How can a small protein hold a surface that is both acidic and greasy? The target here is an acylneuraminate cytidylyltransferase family protein from Bacteroidota, one of a family of enzymes that activate sialic acids by coupling them to CMP. At the chosen site, target Asp35, Glu54 and Glu61 bring negative charge, while Met23, Pro28, Ala57, Val58 and Tyr62 offer places to bury nonpolar surface. Nearby loops also expose backbone that can take hydrogen bonds. A binder must answer all three features at once.

Target sequence: MKILAVIPARGGSKGIPRKNIKMLGSKPLIAYSIDVALESQLFDDIIVSTEDDEIAAVASEYGAKVPFLRRKELANDTAPTIDVLVDLLQNEMIARESYDAICLLQCTTPFRDLKEVSKAVEQFKNSNADSLVSVRKVPDHFNPHWTFERNIQGNLKIATGDKHLITRRQELPEAFYRDGSVYLTKVSVILEQKSLFGQSIAYVENKFELEVNLDTMKDWKVAENMLVQ

The binder is a 76-residue minibinder, and its helices 2 and 3 make most of the contacts.

Starting binder sequence: GLSEEELEEMEREVEEAYEELAEKYLRGEISARELLEERLALFRKFSKKYGKAVQPVVVKYRLKYEKLIEEALRRR

The predicted pose of the binder on its target:
Amino acid sequence: MKILAVIPARGGSKGIPRKNIKMLGSKPLIAYSIDVALESQLFDDIIVSTEDDEIAAVASEYGAKVPFLRRKELANDTAPTIDVLVDLLQNEMIARESYDAICLLQCTTPFRDLKEVSKAVEQFKNSNADSLVSVRKVPDHFNPHWTFERNIQGNLKIATGDKHLITRRQELPEAFYRDGSVYLTKVSVILEQKSLFGQSIAYVENKFELEVNLDTMKDWKVAENMLVQ
Amino acid sequence: GLSEEELEEMEREVEEAYEELAEKYLRGEISARELLEERLALFRKFSKKYGKAVQPVVVKYRLKYEKLIEEALRRR
């Protein structure tokens, strides 16, 4: 199976200016995703998708490829990740390589355990699913069967759409949330279905104790404190 | 391409430059951001001089000295 690691990294960011090349400890944020991808030796190629020349230079010095820059209209706040991946895969330089799958490694989840990434790739290959996502368990109090959504009338409805709450904890189905660490998706699913997930979604439960998703400066300070240890 | 002599010069030049920057950083003479900026300047210089052949060598020594920096900081 020929797998392309893709690291999207646009130059603009509202919460944390220049987030993807801002120094987190001794190296820029993007370097964490590039380094784990290189060190894993699991990927046939590692591409950074960016519209920004400085980010492209950083990515190249860290050993990722930037064969072309992302179109600027796909580098704004509203461009969906799926559109970025479709555009990348339709580029002739990428299409002729005939990759079987994409591994999406977002910069905002910098702390990945190499063993967990390896486990995700192996599980994806073995499952023959359309996609795989890394996940963590939802605590019982946040289980969808125990949460509500606001309806159009301004009142609450059970989040799952059920008529009755599940009242006994042992009857709650296990629930998971994607932690942003790893997404694996068949190229055919991305191109034909315009989807990161497809119809069958395999998973790996991430056991790595370090979990951070960098959206705000508060998140950034949490990440910095994790590096002190 | 590059001759064997040119490849050997490239490797030595890249190694010496990256070693010097790592030492400056460990001595506290430059910040982590300055280290990155100086490495990017070197990468541009080497790319002009040696073309695309330099990238694997730059990656090799960037990784070598990044690991050495991490080990040195752990011992402090």

The structures and binding outcomes below are all computer estimates, none has been measured, and whether any design really binds is unknown. Each mutant is compared with the parent sequence, meaning the best design so far. A change that scores above the parent is carried forward; any other is dropped.

Problem: Leu36, on binder helix 2, rests against target Met23 and Pro28. What does the larger, aromatic side chain of L36F do there?

Solution: Predicted affinity falls sharply, and the parent sequence stays. Phe36 touches Met23 and Pro28 and also reaches Val58 and Tyr62. Elsewhere, however, binder Tyr18 loses its hydrogen bond to Glu61, and Arg33 loses both its hydrogen bond to the Ile21 backbone and its contact with Met23. The extra bulk probably costs more in neighboring contacts than it earns.

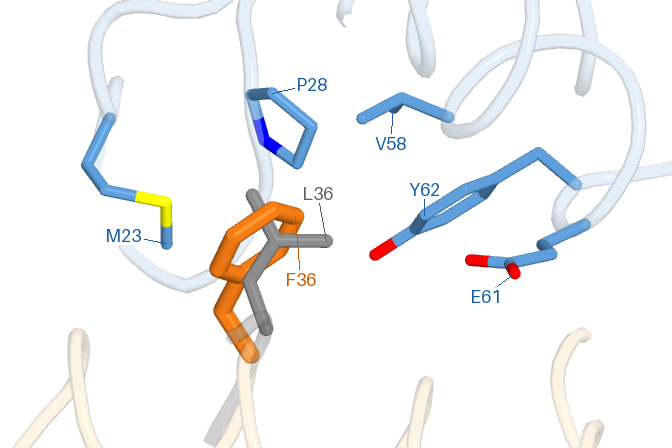
L36F, with the old side chain in gray, the new one in orange, and target residues Met23, Pro28, Val58, Glu61 and Tyr62 in blue. Dashes in these pictures mark polar contacts in a single prediction; the text follows the consensus of the predictions, so the two can differ.

Problem: Two binder arginines meet acidic residues: Arg39 pairs with Glu61 and hydrogen-bonds to Tyr62, while Arg62, on helix 3, pairs with Asp35 and also holds Tyr62 by its side chain and backbone. What follows from R39L/R62D?

Solution: The double mutant is predicted to bind far more weakly. No reliable pose emerges, so its new contacts cannot be read. Removing two positive charges, and adding a negative one near Asp35, likely hurts, but the pair cannot show how much each change contributes.

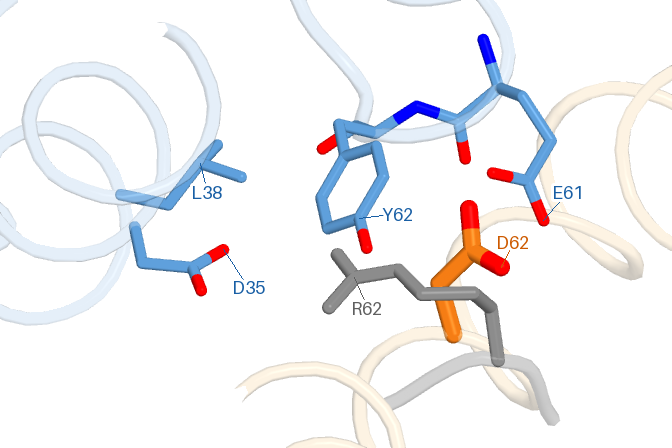
R62D laid onto the earlier design's pose, near target Asp35, Leu38, Glu61 and Tyr62.

Problem: Ala32 lies at the edge of the interface, lightly touching target Met23, Gly25 and Ser26, and Leu36 covers Met23 and Pro28. How does A32G/L36E fare?

Solution: It scores far below the parent. The binder settles in a different pose, in which Glu36 hydrogen-bonds to Tyr62 and Gly32 has no lasting contact. Trading a nonpolar side chain for a charged one probably gives up the cover over Met23 and Pro28, though the glycine change may share the blame.

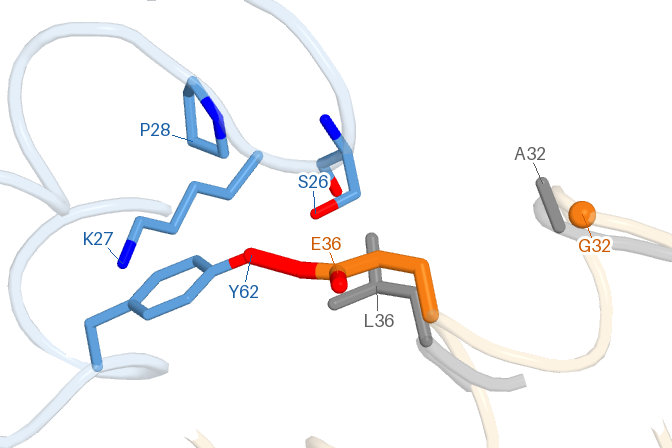
A32G/L36E, with the old binder laid onto the new pose, near target Ser26, Lys27, Pro28 and Tyr62.

Problem: Glu13, on helix 1, has no lasting contact with the target, and binder Val58, on helix 3, only grazes Glu61. Can E13R/V58T matter?

Solution: This mutant is predicted to improve binding, and it becomes the new parent sequence. Yet Arg13 still makes no lasting contact, and Thr58 only grazes Glu61, as valine did. The contacts do not explain the gain, nor do they divide it between the two changes.

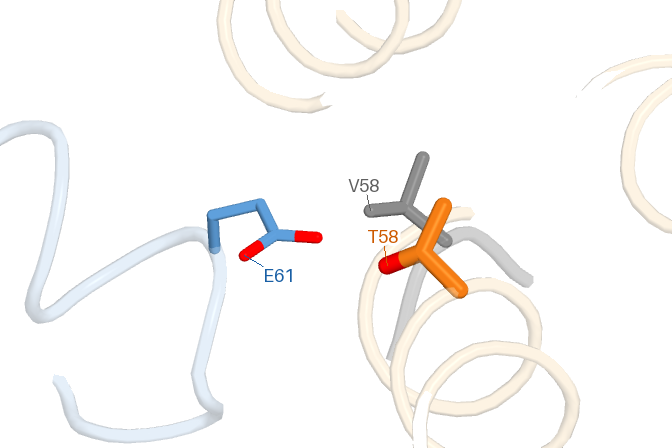
V58T beside target Glu61.

Problem: In the new parent sequence, Leu36 rests mainly on target Pro28. Does L36F behave differently in this background?

Solution: No, predicted affinity again decreases by a wide margin. Phe36 once more spreads over Met23, Pro28, Val58 and Tyr62, and once more the Tyr18 bond to Glu61 and the Arg33 contacts with Ile21 and Met23 disappear. The repeat supports the same inference: the ring is too large for its surroundings.

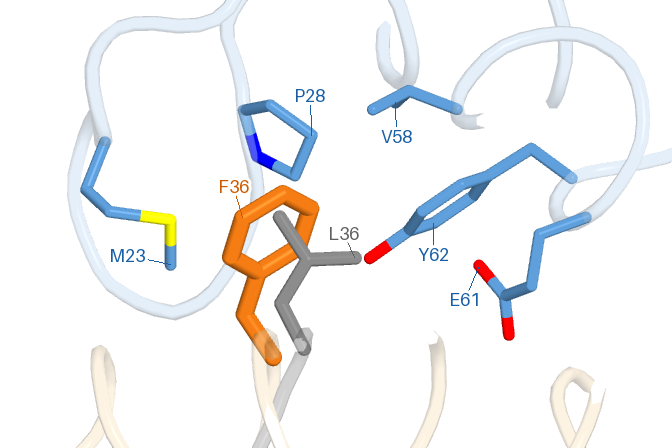
L36F in the new parent, near target Met23, Pro28, Val58, Glu61 and Tyr62.

Problem: Phe43, further along helix 2, lies against target Ser60 and Glu61. What if F43A trims it to a methyl group?

Solution: The mutant scores below the parent. Ala43 still meets Glu61 but no longer Ser60. Leu36 and Leu40 now touch Tyr62, and Arg39 gains a hydrogen bond to the Ser26 backbone, but Tyr18 loses Glu61 and Arg33 loses Ile21 and Met23. The small side chain probably leaves too little buried surface here.

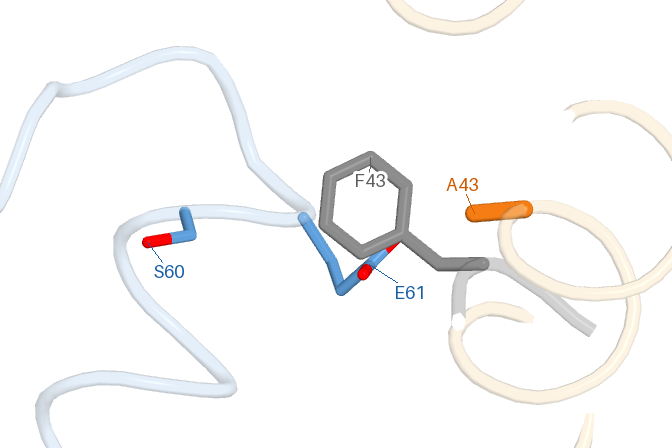
F43A near target Ser60 and Glu61.

Problem: Tyr18, on helix 1, hydrogen-bonds to target Glu61, and Leu40, on helix 2, covers Val58 and Glu61. What becomes of Y18I/L40E?

Solution: Binding is predicted to be severely impaired, with no dependable pose to examine. Isoleucine's side chain cannot hydrogen-bond, and glutamate puts a negative charge where Glu61 already supplies one. Either could be harmful; the pair does not separate them.

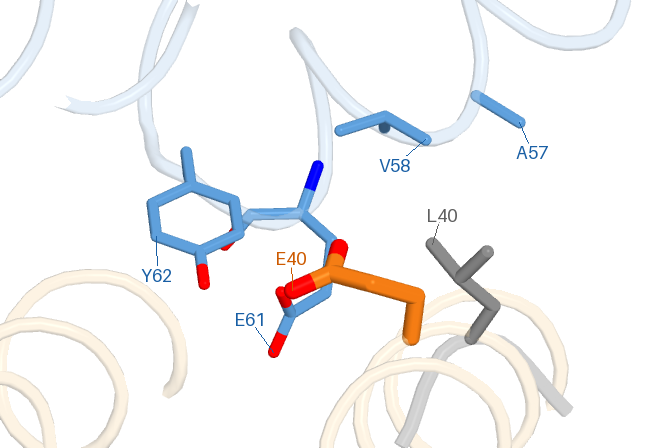
L40E laid onto the earlier design's pose, near target Ala57, Val58, Glu61 and Tyr62.

Problem: Gln55, on helix 3, hydrogen-bonds to the backbone of target Ser60 and Ala64 and lies against Gly63. Q55N keeps the amide but shortens the side chain. Is the amide enough?

Solution: Apparently not, for predicted affinity falls steeply. Asn55 keeps no lasting contact with the target, Arg33 loses its bond to the Ile21 backbone, and Arg39 loses its packing against Glu61. The shorter side chain probably cannot reach the loop.

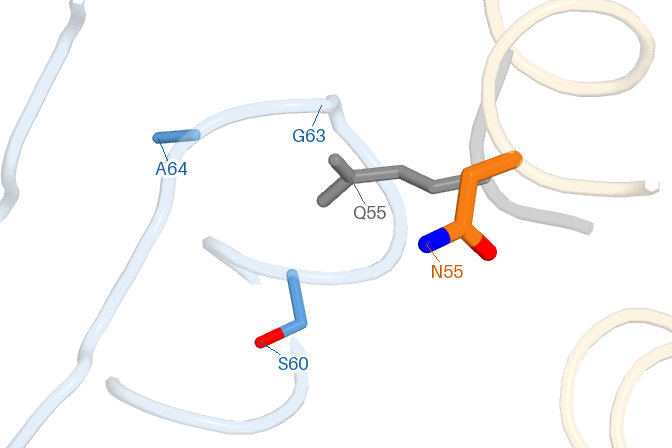
Q55N near target Ser60, Gly63 and Ala64.

Problem: Tyr18 and Leu40 are changed together again, now more gently: Y18H/L40V. Tyr18 bonds to target Glu61, and Leu40 covers Val58 and Glu61. Do milder replacements serve?

Solution: The mutant is predicted to bind much more weakly. His18 merely grazes Glu61, while Val40 touches Ala57, Val58 and Glu61. Leu36 gains Tyr62 and Thr58 gains Glu61, but Arg33 leaves Met23 and Arg39 loses packing on Glu61. Losing the Tyr18 hydrogen bond may matter, though the valine change cannot be cleared.

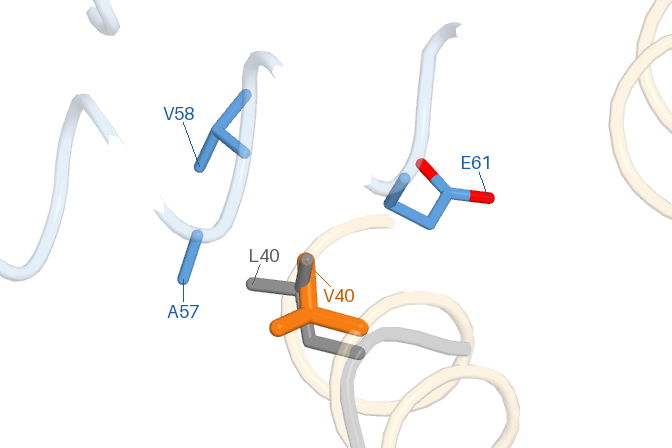
L40V near target Ala57, Val58 and Glu61.

Problem: Glu66, on helix 3, hydrogen-bonds to target Tyr62 but sits close to Asp35, a like charge. Does E66L bring relief?

Solution: Predicted affinity decreases, though less drastically than in many of the mutants above. Leu66 lies against Lys27, and Leu36 gains contact with Tyr62. Removing the repulsion does not pay for itself here, perhaps because the polar contact with Tyr62 goes too.

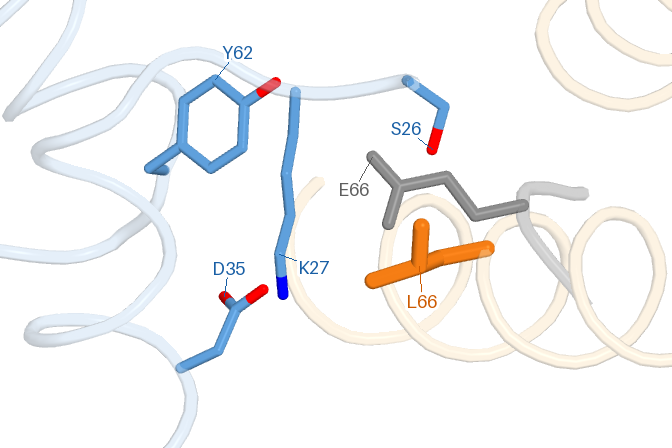
E66L near target Ser26, Lys27, Asp35 and Tyr62.

Problem: Binder Thr58 grazes target Glu61, and its neighbor Val59 lightly touches Leu38, Glu61, Tyr62 and Gly63. Could T58Y/V59R engage the acidic residues more fully?

Solution: The contacts form, yet the mutant scores below the parent. Tyr58 hydrogen-bonds to Glu61 and lies against it, and Arg59 pairs with Asp35. But the pose shifts: Tyr18 loses Glu61, Arg33 loses Ile21 and Met23, and binder Glu37 comes near the like charge of Glu54. The new contacts probably do not repay the old ones.

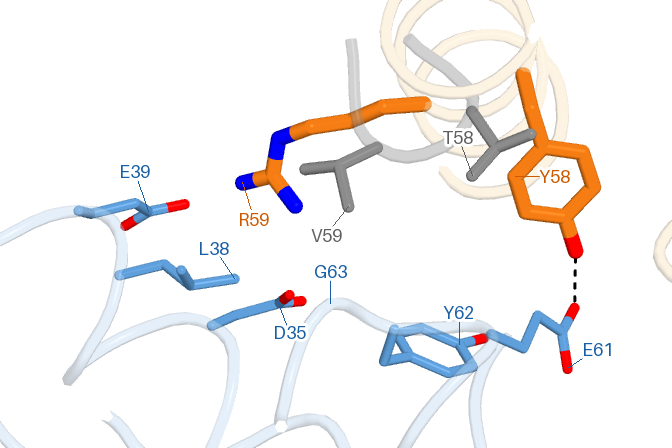
T58Y/V59R near target Asp35, Leu38, Glu39, Glu61, Tyr62 and Gly63.

Problem: Arg62 pairs with target Asp35 and holds Tyr62. R62N, made alone, is polar but uncharged. Will polarity do?

Solution: It is predicted to bind far more weakly, and no trustworthy pose remains. Asparagine is shorter and has no positive charge to offer Asp35, which is the likeliest reason.

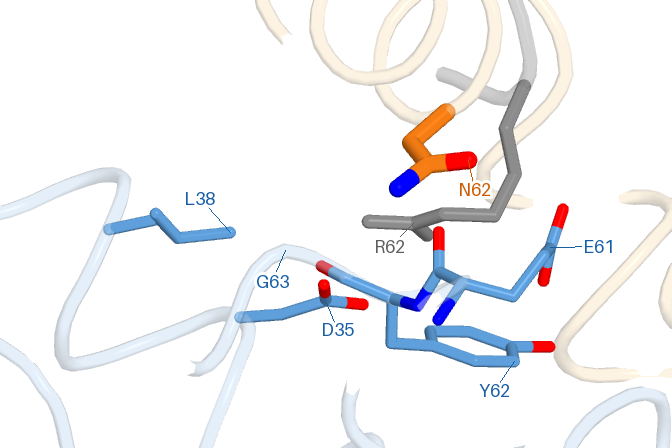
R62N laid onto the earlier design's pose, near target Asp35, Leu38, Glu61, Tyr62 and Gly63.

Problem: Leu40 covers target Val58 and Glu61. Would the larger aromatic side chain of L40Y cover more?

Solution: Predicted affinity drops heavily, and the model offers no pose firm enough to interpret. As a single change, this one points to position 40 itself. Tyrosine is probably too bulky for the space leucine fills.

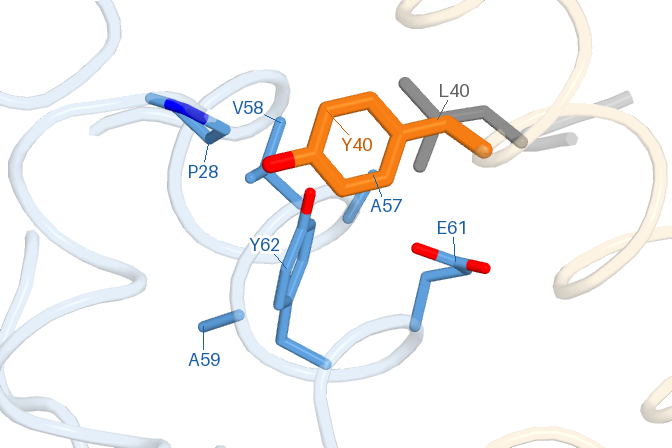
L40Y laid onto the earlier design's pose, near target Pro28, Ala57, Val58, Ala59, Glu61 and Tyr62.

Problem: Gln55 bonds to the backbone of target Ser60 and Ala64, and Arg62 serves Asp35 and Tyr62. What remains after Q55A/R62L?

Solution: Very little: the mutant scores far below the parent, without a credible pose. Neither new side chain can hydrogen-bond or carry charge, so both anchors are probably lost, in shares this pair cannot reveal.

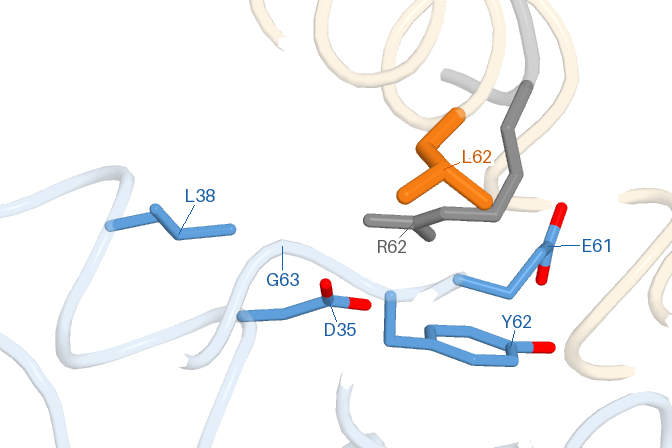
R62L laid onto the earlier design's pose, near target Asp35, Leu38, Glu61, Tyr62 and Gly63.

Problem: R62E, made alone, reverses the charge that faces target Asp35, at the residue that also holds Tyr62. How does the site respond?

Solution: Binding is predicted to be strongly impaired, again with no pose to trust. A negative side chain beside Asp35 should repel where arginine attracted.

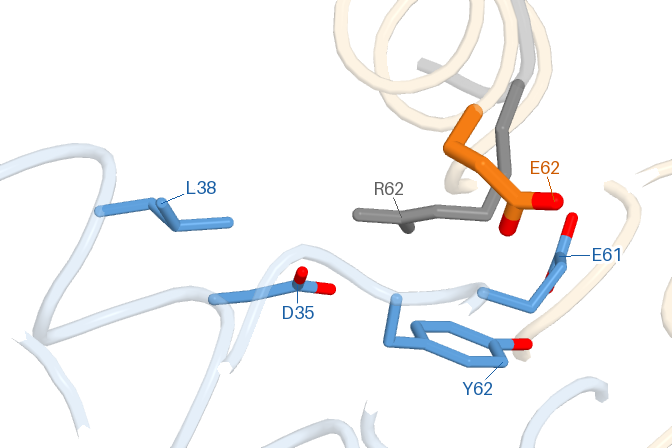
R62E laid onto the earlier design's pose, near target Asp35, Leu38, Glu61 and Tyr62.

Problem: Ser31 sits in the loop before helix 2, without lasting contact with the target. Does S31D register at all?

Solution: It does: the mutant is predicted to bind more tightly, and it becomes the parent sequence. Asp31 makes no lasting contact either, so the interface does not explain the gain.

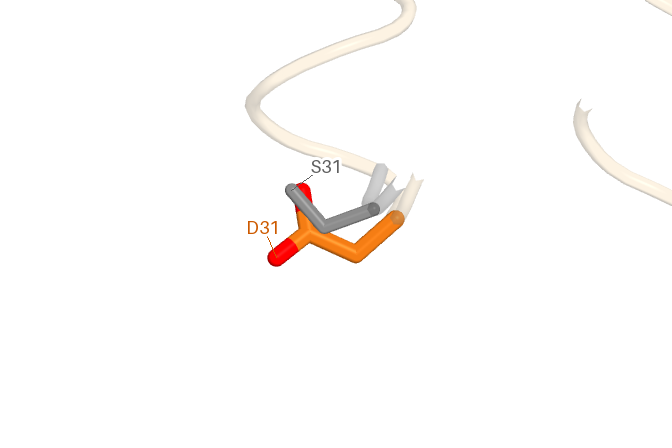
S31D, with no target residue close enough to be drawn.

Problem: Leu36 rests on target Pro28, and Leu63, on helix 3, lightly touches Asp35 and Glu39. Can a flexible methionine at 63 make room for phenylalanine in L36F/L63M?

Solution: Predicted affinity falls far below the parent's. Met63 lies against Glu39, and Phe36 reaches Met23, Pro28, Val58 and Tyr62, but the Tyr18 and Arg33 contacts vanish as they do with L36F alone. The methionine evidently does not rescue the crowded ring.

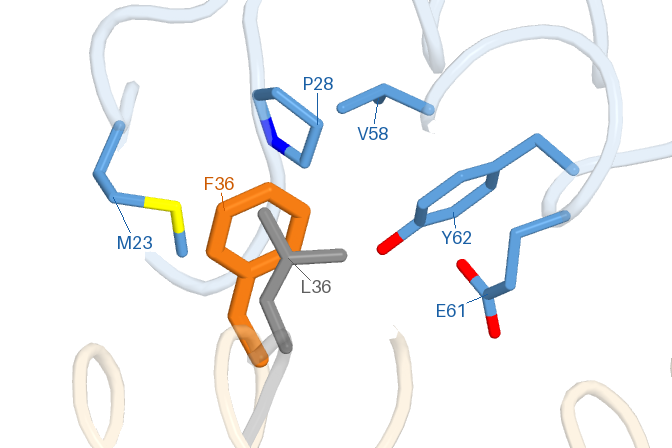
L36F, from the L36F/L63M mutant, near target Met23, Pro28, Val58, Glu61 and Tyr62.

The overall best is therefore the parent sequence carrying E13R, V58T and S31D, predicted to bind much more tightly than the starting design.

Final binder sequence: GLSEEELEEMERRVEEAYEELAEKYLRGEIDARELLEERLALFRKFSKKYGKAVQPVTVKYRLKYEKLIEEALRRR

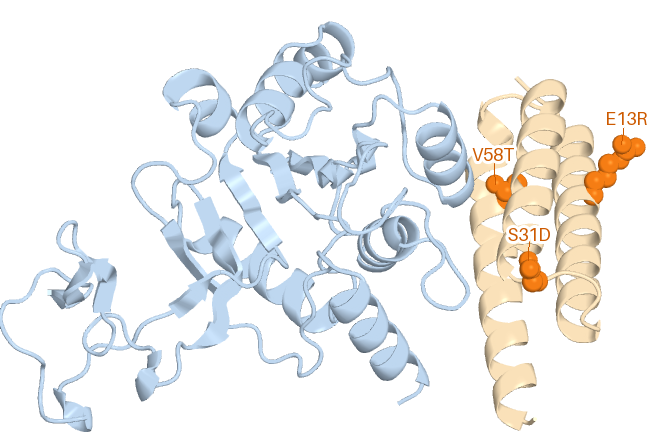
The whole final complex, target pale blue and binder pale orange, with the changed side chains as orange spheres.

What does this target want from a binder? The predictions favor a positive, long side chain at 62, facing Asp35 and Tyr62: asparagine and glutamate each fail alone, and aspartate and leucine fail in pairs. They favor glutamine at 55, long enough to reach the backbone of Ser60 and Ala64. On helix 2, they favor leucine at 36 and 40, where aromatic replacements fare badly, and a large aromatic at 43, against Ser60 and Glu61. Tyr18 and Arg39, which both meet Glu61, look worth keeping, but they were changed only in pairs, so their own weight is uncertain. Arg33, which binds Glu54, Met23 and the Ile21 backbone, was never changed, though its contacts often disappear in weaker mutants.

What should be avoided? Negative charge facing Asp35 or Glu61 is a poor prospect, yet Glu66 is a caution against applying that rule blindly, since leucine there scores lower. Extra bulk or extra contacts are no gain if they disturb the existing ones. The predicted improvements come from positions with little or no contact, so such sites deserve testing, even when the interface cannot say why they help.